Side-chain replacements in a minibinder against an ankyrin repeat protein

The target is an ankyrin repeat domain-containing protein from Hyphomicrobiales.

Target sequence: MPNYFAELRNDQNFDPNDIEDLELIGEENHSYLQESIAYRPEFVPYFMSKSKNIDHQDDNGQTALQYMISRSMFEFAEDLLKKGASISLIDKYGNDALWTSVLNPRPNIKLIKALVELGANPTRKNLAGRSSLDMARTKNNKAMLDIFGEQ

Starting binder sequence: DEEEKEMVALLESMAKKMKELPKGSEAYKEIKADLEDAVRYYLRFISPKGKGRDPKVDEIIELLKK

Folding the sequences together gives this model.
Amino acid sequence: MPNYFAELRNDQNFDPNDIEDLELIGEENHSYLQESIAYRPEFVPYFMSKSKNIDHQDDNGQTALQYMISRSMFEFAEDLLKKGASISLIDKYGNDALWTSVLNPRPNIKLIKALVELGANPTRKNLAGRSSLDMARTKNNKAMLDIFGEQ
Amino acid sequence: DEEEKEMVALLESMAKKMKELPKGSEAYKEIKADLEDAVRYYLRFISPKGKGRDPKVDEIIELLKK
């Protein structure tokens, strides 16, 4: 079955309209949307608008939303949330989008507040028994602690 | 890259705090778990693709094996 993952990564003339099945899955269980976030951010709007499963999880259980947040693509993350991206999916370490936002080295406080307003739980513990609130305390980030109510 | 520099600084800060705590204490276990998560985040999302990672991170990984 033809796929275009190599072209997406490497072909400057690649046209995503050539893809016949946008729901094909590549190596590491990556969707085209996840691959575009990593390699060709100019195509992210195309794949966000056309992909049916925006909540697809890769081999590590990670979603496009977590990828966008971790790469500080916060406007794309906001758009994906408006399209109904799940905030509750967890990766294989038990970490969700809120955790990804808190650990980001240049966190977007507006996005963290939006995630909490959508129902993300800052006290939910990952598989190591640690929460987003715990990490915010470790980072000593006052803005995050204020949003979380300082448990 | 600014994000990489900031993440490495965070890892170093956590590693320093960990080394100042008694091994086996609850605080040591907690900071170690947080540092392990932060290292995985660095390796997955921050480390340059297809290139060697910051050697300070390698030192921190070795510290975590102890």

All structures and effects on binding here are computed predictions, not measurements.

The first mutant is Asp34→Gly/Ala38→Lys/Ile46→Leu, all in the binder's helix 2. Asp34 forms a salt bridge with target Arg130 and a hydrogen bond with Thr138, while Ala38 and Ile46 rest on target Leu103 and Pro105. This mutant is predicted to be a far weaker binder than the starting design, which remains the current lead. No reliable pose emerges, but glycine cannot make the salt bridge and may loosen the helix.

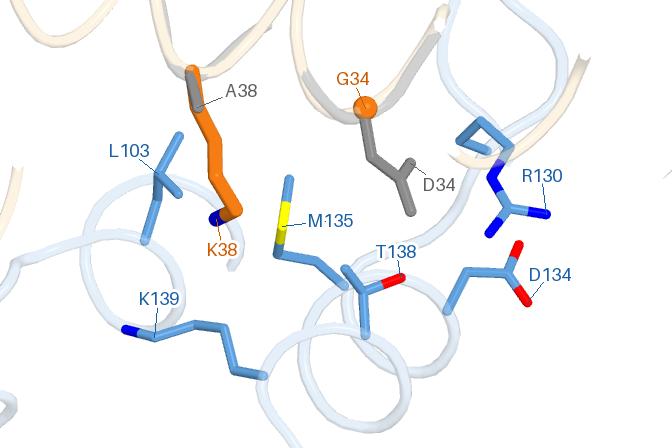
Asp34→Gly/Ala38→Lys laid onto the earlier design's pose, with old side chains gray, new ones orange and target residues, including Leu103, Arg130 and Thr138, blue. The close-ups each come from a single predicted structure, whose polar contacts are dashed; the description keeps to bonds found in a majority of the models.

In Glu2→Asp/Met14→Ser/Arg40→Trp, the old residues respectively graze target Arg106, touch Thr138 and lie against Tyr93. Predicted affinity comes out far behind the current lead. The binder cannot be placed with confidence, so the cause stays open.

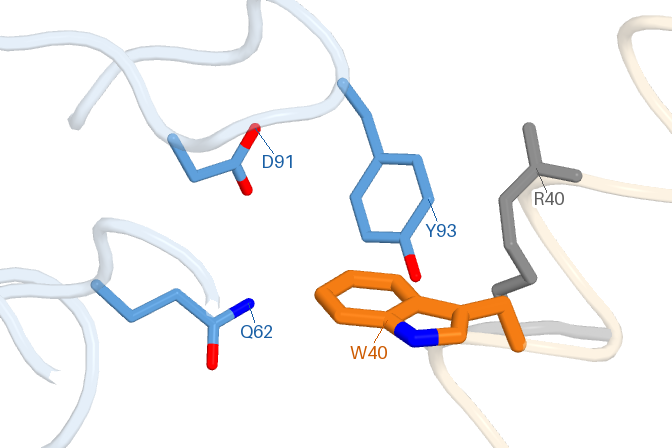
Arg40→Trp near target Gln62, Asp91 and Tyr93.

Glu6→Arg/Asp37→His/Phe45→Asp alters a salt bridge to target Arg106, a hydrogen bond to Asn126 and packing around Tyr67. In the model, this seems to hurt binding. His37 and Asp45 find polar partners in target Asn95 and Arg71, but Arg6 now sits beside target Arg106, and repulsion plausibly contributes.

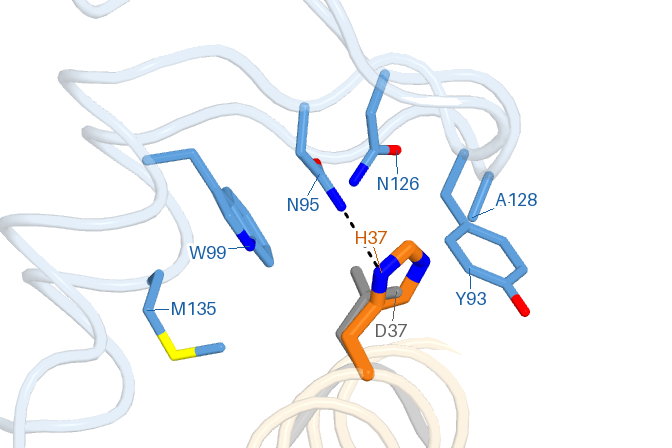
Asp37→His among target Tyr93, Asn95 and Trp99.

Glu6→Asp/Lys17→Glu/Ala38→Ile changes the partner of target Arg106, a lysine grazing Thr138 and the alanine against Leu103. These replacements sharply lower predicted affinity. Asp6 keeps the salt bridge, Glu17 has no steady partner, and Ile38 touches target Leu103 and Met135 while binder Met7 leaves Leu103. Crowding at position 38 is one possibility.

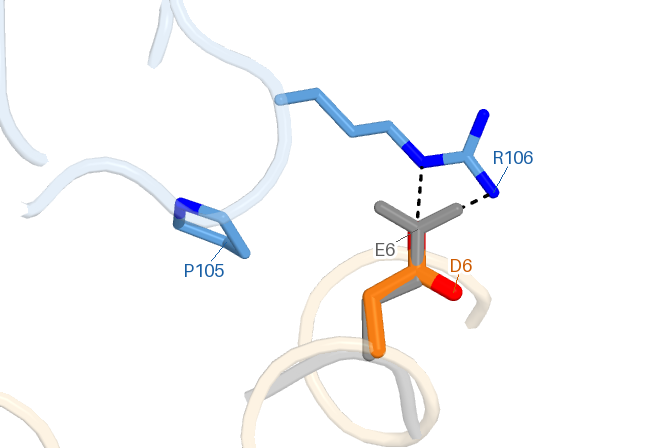
Glu6→Asp beside target Pro105 and Arg106.

Asp37→Tyr/Arg40→Leu/Arg44→His runs along helix 2, where Asp37 meets target Trp99 and Asn126, Arg40 meets Tyr93, and Arg44 bonds to Asp58, Gln62 and Tyr67. The takeaway is that predicted binding deteriorates. Leu40 stays on target Tyr93, His44 merely touches Gln62, and Tyr37 trades the Asn126 hydrogen bond for one to the Ala128 backbone. A ring may fit position 37 poorly.

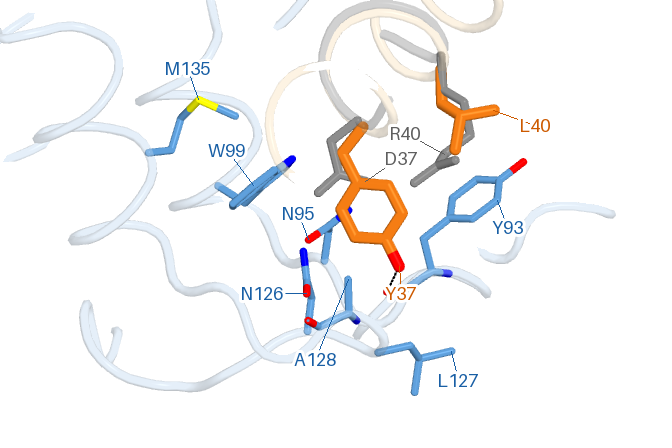
Asp37→Tyr/Arg40→Leu with target Tyr93, Trp99, Asn126 and Ala128.

In Glu3→Lys/Ala38→Ser/Tyr41→Gln, Glu3 starts out bonded to target Ser72, Ala38 touches Leu103, and Tyr41 spans Ser70, Trp99, Thr100, Leu103 and Asn104. The mutant is modelled as a weaker binder than the current lead. Lys3 bonds to the target's Arg71 backbone, but Gln41 reaches only Ser70 and Leu103, suggesting that the ring's broad coverage matters.

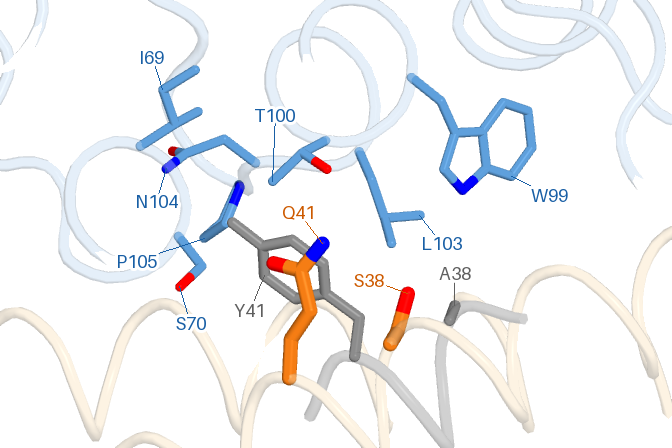
Tyr41→Gln/Ala38→Ser facing target Ser70, Trp99 and Leu103.

Leu10→His/Arg44→Met/Lys49→Arg replaces residues that contact target Lys139, Asp58 and Tyr39, respectively. Computed affinity comes out behind the current lead. His10 shifts to target Pro105, Met44 lies on Asn60, Gln62 and Tyr93, and Arg49 meets Arg71. Binder Tyr41 and Ile46 lose some packing, but no single cause stands out.

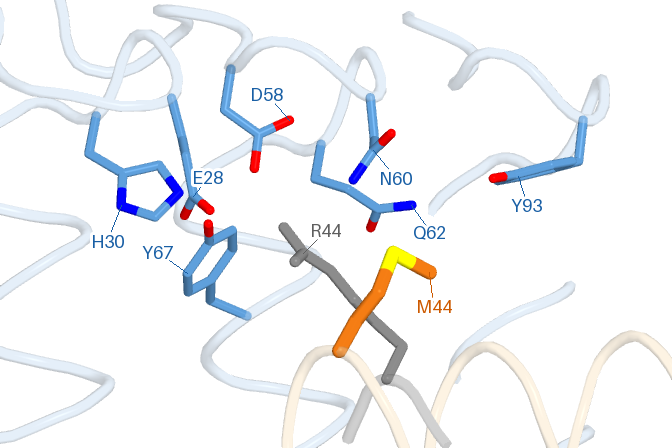
Arg44→Met near target Asp58, Asn60, Gln62 and Tyr93.

Glu6→His/Asp34→Glu/Arg40→Asp changes the acids paired with target Arg106 and Arg130, plus the arginine on Tyr93. This seems to hurt predicted binding badly. There is no dependable pose to inspect; perhaps position 34 needs aspartate's short reach as well as its charge.

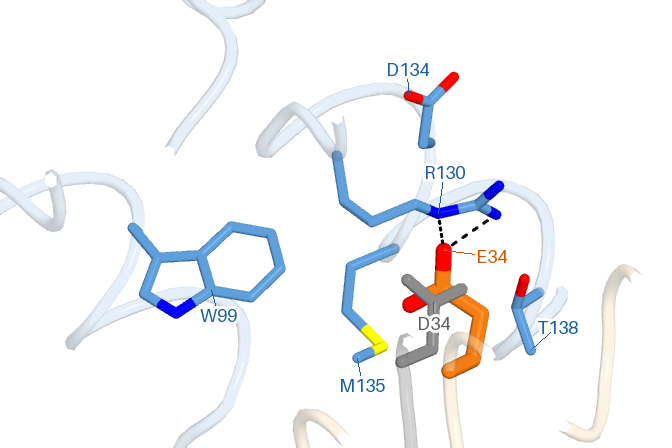
Asp34→Glu near target Arg130, Met135 and Thr138.

Glu6→Asp/Tyr41→Val/Phe45→Tyr alters the acid at target Arg106 and the rings flanking target Ser70. The combination lowers expected affinity. Asp6 retains its salt bridge and Tyr45 adds a hydrogen bond to target Gln62, but Val41 touches only Leu103. Lost aromatic packing is the likeliest cost.

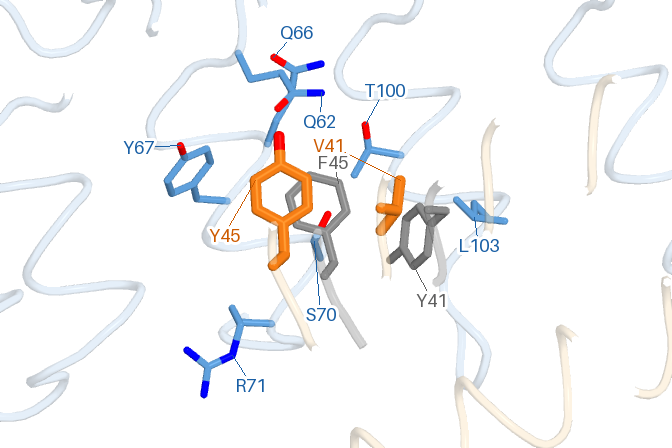
Tyr41→Val/Phe45→Tyr with target Gln62, Tyr67, Ser70 and Leu103.

Glu6→Trp/Met14→Tyr/Asp34→Tyr puts aromatics where the binder meets target Arg106, Thr138 and Arg130. Here predicted binding deteriorates greatly. No trustworthy pose results, plausibly because bulky neutral rings cannot replace the salt bridges to those arginines.

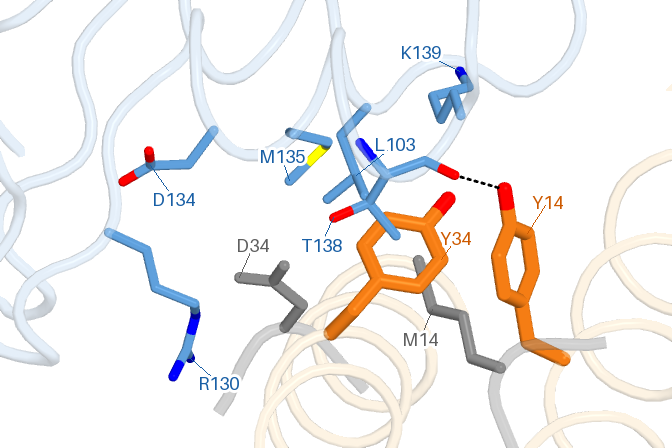
Asp34→Tyr/Met14→Tyr near target Arg130, Met135 and Thr138.

Asp34→Gln/Tyr41→Gln/Lys49→Val replaces the partner of target Arg130, the ring over Trp99 and Leu103, and the lysine on Tyr39. This mutant is predicted to bind far more weakly than the current lead. Gln34 still hydrogen-bonds to target Thr138 but forms no salt bridge, Gln41 covers less surface, and Val49 makes only glancing contact. The missing charge and ring probably both matter.

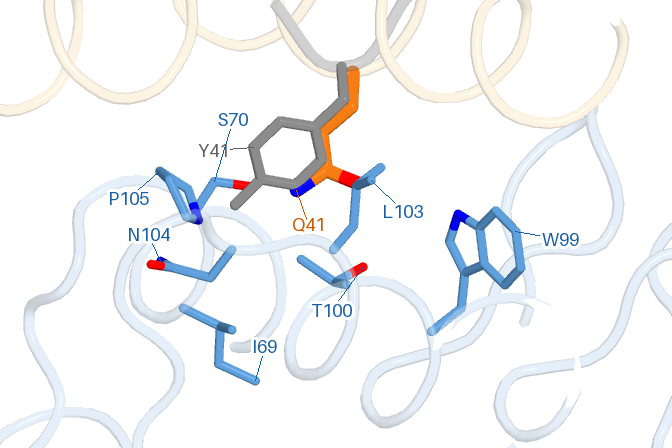
Tyr41→Gln facing target Trp99, Thr100 and Leu103.

In Met7→Ile/Tyr41→Thr/Phe45→Leu, the methionine lies on target Leu103 and Pro105, and the rings cover the surface from Tyr67 to Leu103. Modelled affinity comes out far behind the current lead. Ile7 keeps only target Pro105, Thr41 only Leu103, and Leu45 just brushes Arg71, so the centre of the interface appears underfilled.

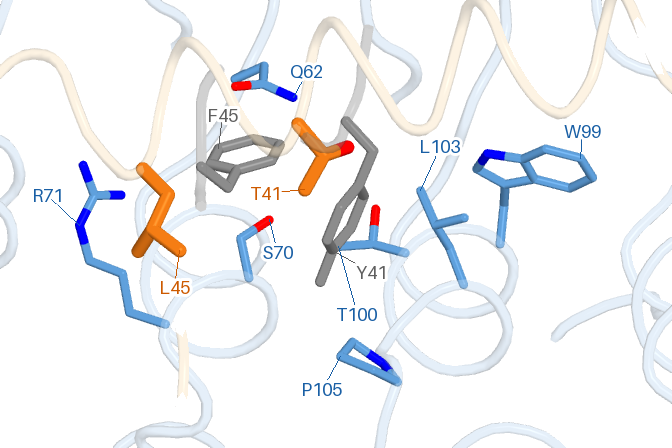
Tyr41→Thr/Phe45→Leu with target Ser70, Arg71 and Leu103.

Met14→Ile/Asp37→Gln changes a helix 1 contact with target Thr138 and a helix 2 contact with Trp99 and Asn126. This seems to help predicted binding, and the mutant becomes the current lead. Both new residues keep those partners, and binder Lys17 gains a hydrogen bond to the target's Thr138 backbone. A neutral amide may suit the Trp99 surface better than a charge, though neither replacement is tested alone.

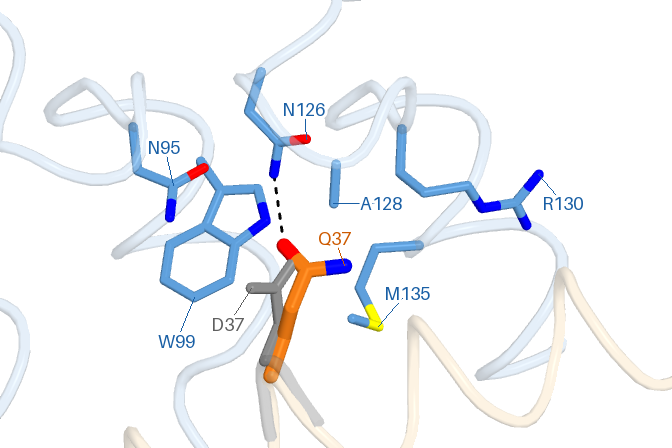
Asp37→Gln among target Asn95, Trp99 and Asn126.

On that background, Met7→Trp/Asp34→Ile/Tyr41→Trp replaces a contact with target Pro105, the salt bridge to Arg130, and a tyrosine now hydrogen-bonded to Ser70 and Asn104. It lowers computed affinity steeply. Trp7 and Ile34 both pack against the target and Trp41 shifts toward its Gln62 and Gln66, but hydrophobic contact apparently cannot repay the lost polar bonds.

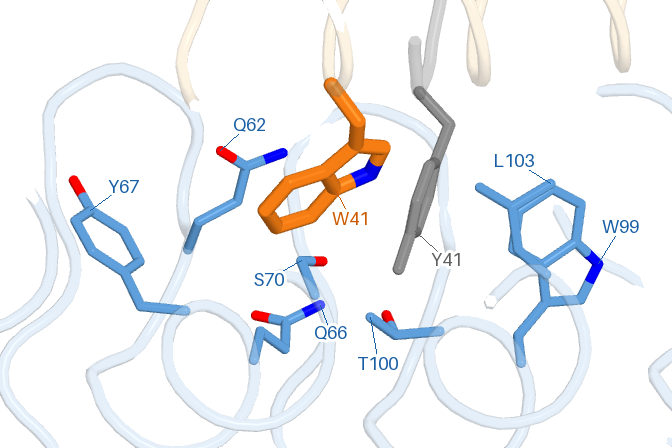
Tyr41→Trp near target Gln62, Gln66, Ser70 and Leu103.

In Lys17→Gln/Phe45→His/Lys49→Arg, the old residues bond to the target's Thr138 backbone, touch Ser70 and graze Tyr39. Predicted binding improves, and these replacements join the current lead. Gln17 and His45 preserve their contacts, while Arg49 hydrogen-bonds to the target's Ser70 backbone and lies against Arg71 despite their like charges. That bond may help, but Arg49 also appeared in an earlier losing mutant.

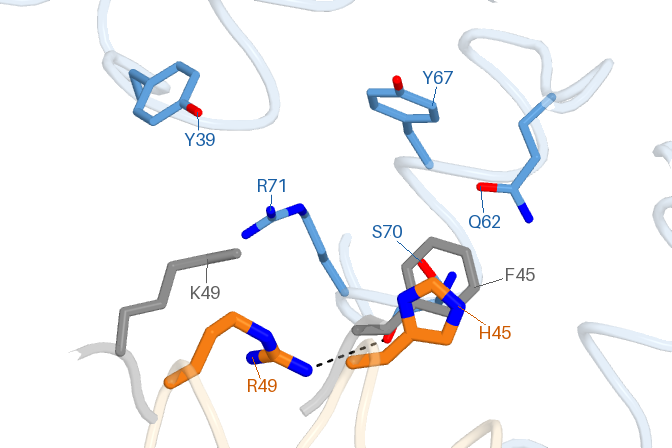
Phe45→His/Lys49→Arg with target Tyr39, Ser70 and Arg71.

Arg40→Tyr/Ile46→Thr/Arg49→Gly changes residues resting on target Tyr93, Pro105 and Arg71. The mutant is expected to be a weaker binder than the current lead. Tyr40 stays on target Tyr93, but Thr46 and Gly49 make no lasting contact, which may account for the decline.

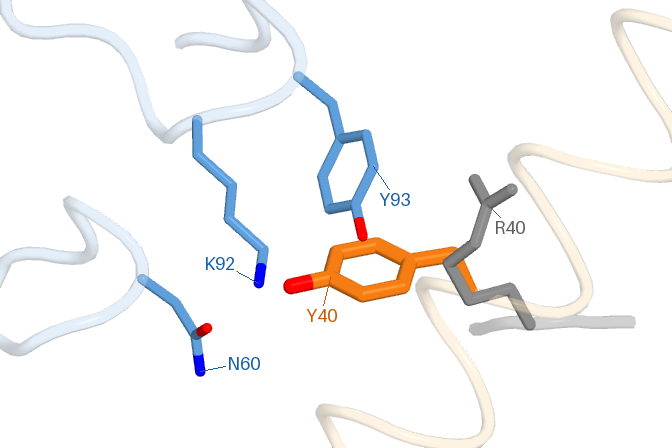
Arg40→Tyr beside target Asn60, Lys92 and Tyr93.

In Arg40→Ile/Arg44→Leu/Gly50→Val, Arg40 lies on target Tyr93, Arg44 by now only skims Asn60 and Tyr93, and Gly50 has no steady partner. Predicted affinity comes out ahead, making this the current lead. Ile40 and Leu44 both settle on target Tyr93, with Leu44 also against Asn60, suggesting a useful hydrophobic patch. Val50 stays clear of the target, so contacts cannot explain any part it plays.

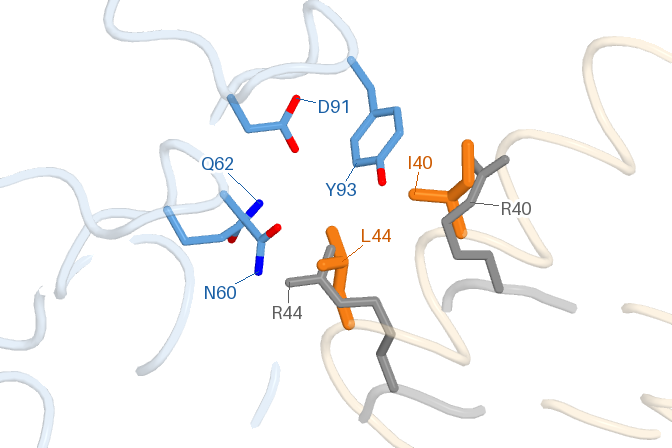
Arg44→Leu/Arg40→Ile with target Asn60 and Tyr93.

Ala38→Asn/Tyr41→Ile changes an alanine grazing target Leu103 and Met135, and the ring over Ser70, Trp99, Thr100 and Leu103. In the prediction, this seems to hurt binding severely. No convincing pose remains, consistent with a need for a small residue at 38 and tyrosine at 41.

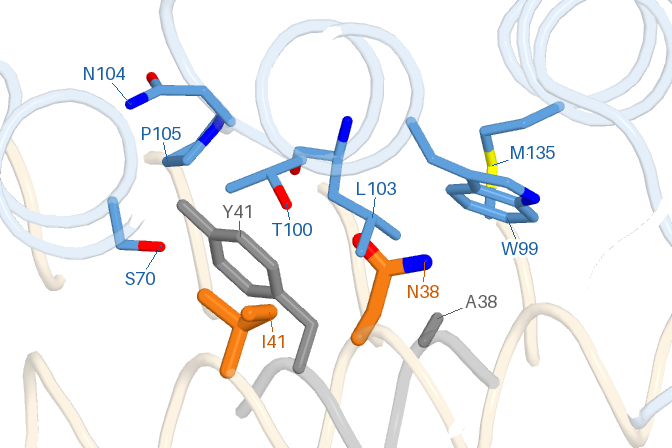
Tyr41→Ile/Ala38→Asn near target Trp99, Leu103 and Met135.

Glu3→Asp/Arg49→Lys conserves charge at residues touching target Ser72 and Arg106, and Arg71, respectively. It leaves predicted affinity about unchanged, and the current lead stays. Asp3 forms a salt bridge with target Arg106 as binder Glu6 loses its own, and Lys49 remains on target Arg71, so the changes probably cancel.

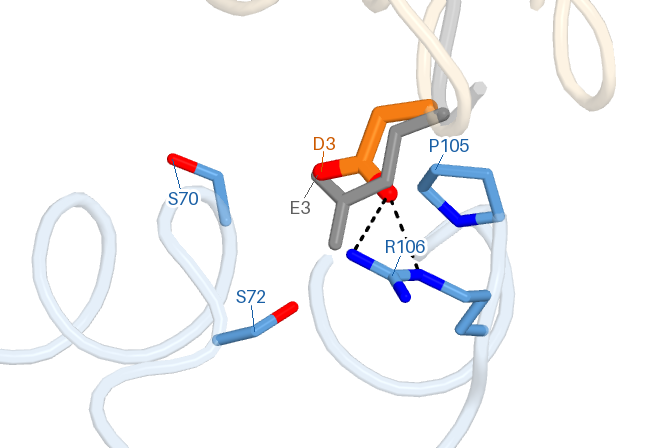
Glu3→Asp beside target Ser72, Pro105 and Arg106.

The best design overall carries Met14→Ile/Lys17→Gln/Asp37→Gln/Arg40→Ile/Arg44→Leu/Phe45→His/Lys49→Arg/Gly50→Val. It is predicted to bind far better than the start, with a confidently modelled interface.

Final binder sequence: DEEEKEMVALLESIAKQMKELPKGSEAYKEIKADLEQAVIYYLLHISPRVKGRDPKVDEIIELLKK

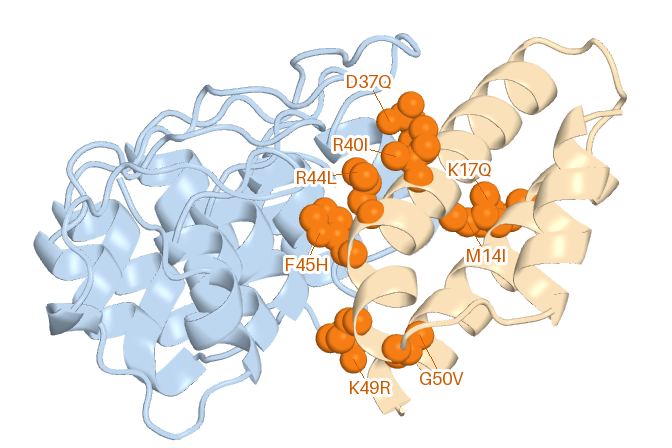
The final complex, with the target pale blue, the binder pale orange and side chains that differ from the start as orange spheres.

The predictions favor a binder anchored through helix 2 by Asp34, a short acid engaging target Arg130 and Thr138, and Tyr41, a ring spread over target Ser70, Trp99, Thr100 and Leu103. Every mutant that changes either fares worse, though always alongside other replacements. Around them, the preferred binder has a neutral amide at 37 for target Asn95 and Asn126, a small alanine at 38, and branched hydrophobic residues at 40 and 44 for target Tyr93. Histidine at 45 offers packing and hydrogen bonds to target Gln62 and Ser70, and a long side chain at 49 lies along target Arg71.

On helix 1, the predictions favor acids at 3 and 6 near target Arg106, aliphatic packing at 7, 10 and 14 against target Pro105, Lys139 and Thr138, and a hydrogen-bond donor at 17 for the Thr138 backbone. They argue against positive charge facing target Arg106, larger residues at binder position 38, rings at 37, and giving up Asp34 or Tyr41, even for close chemical relatives.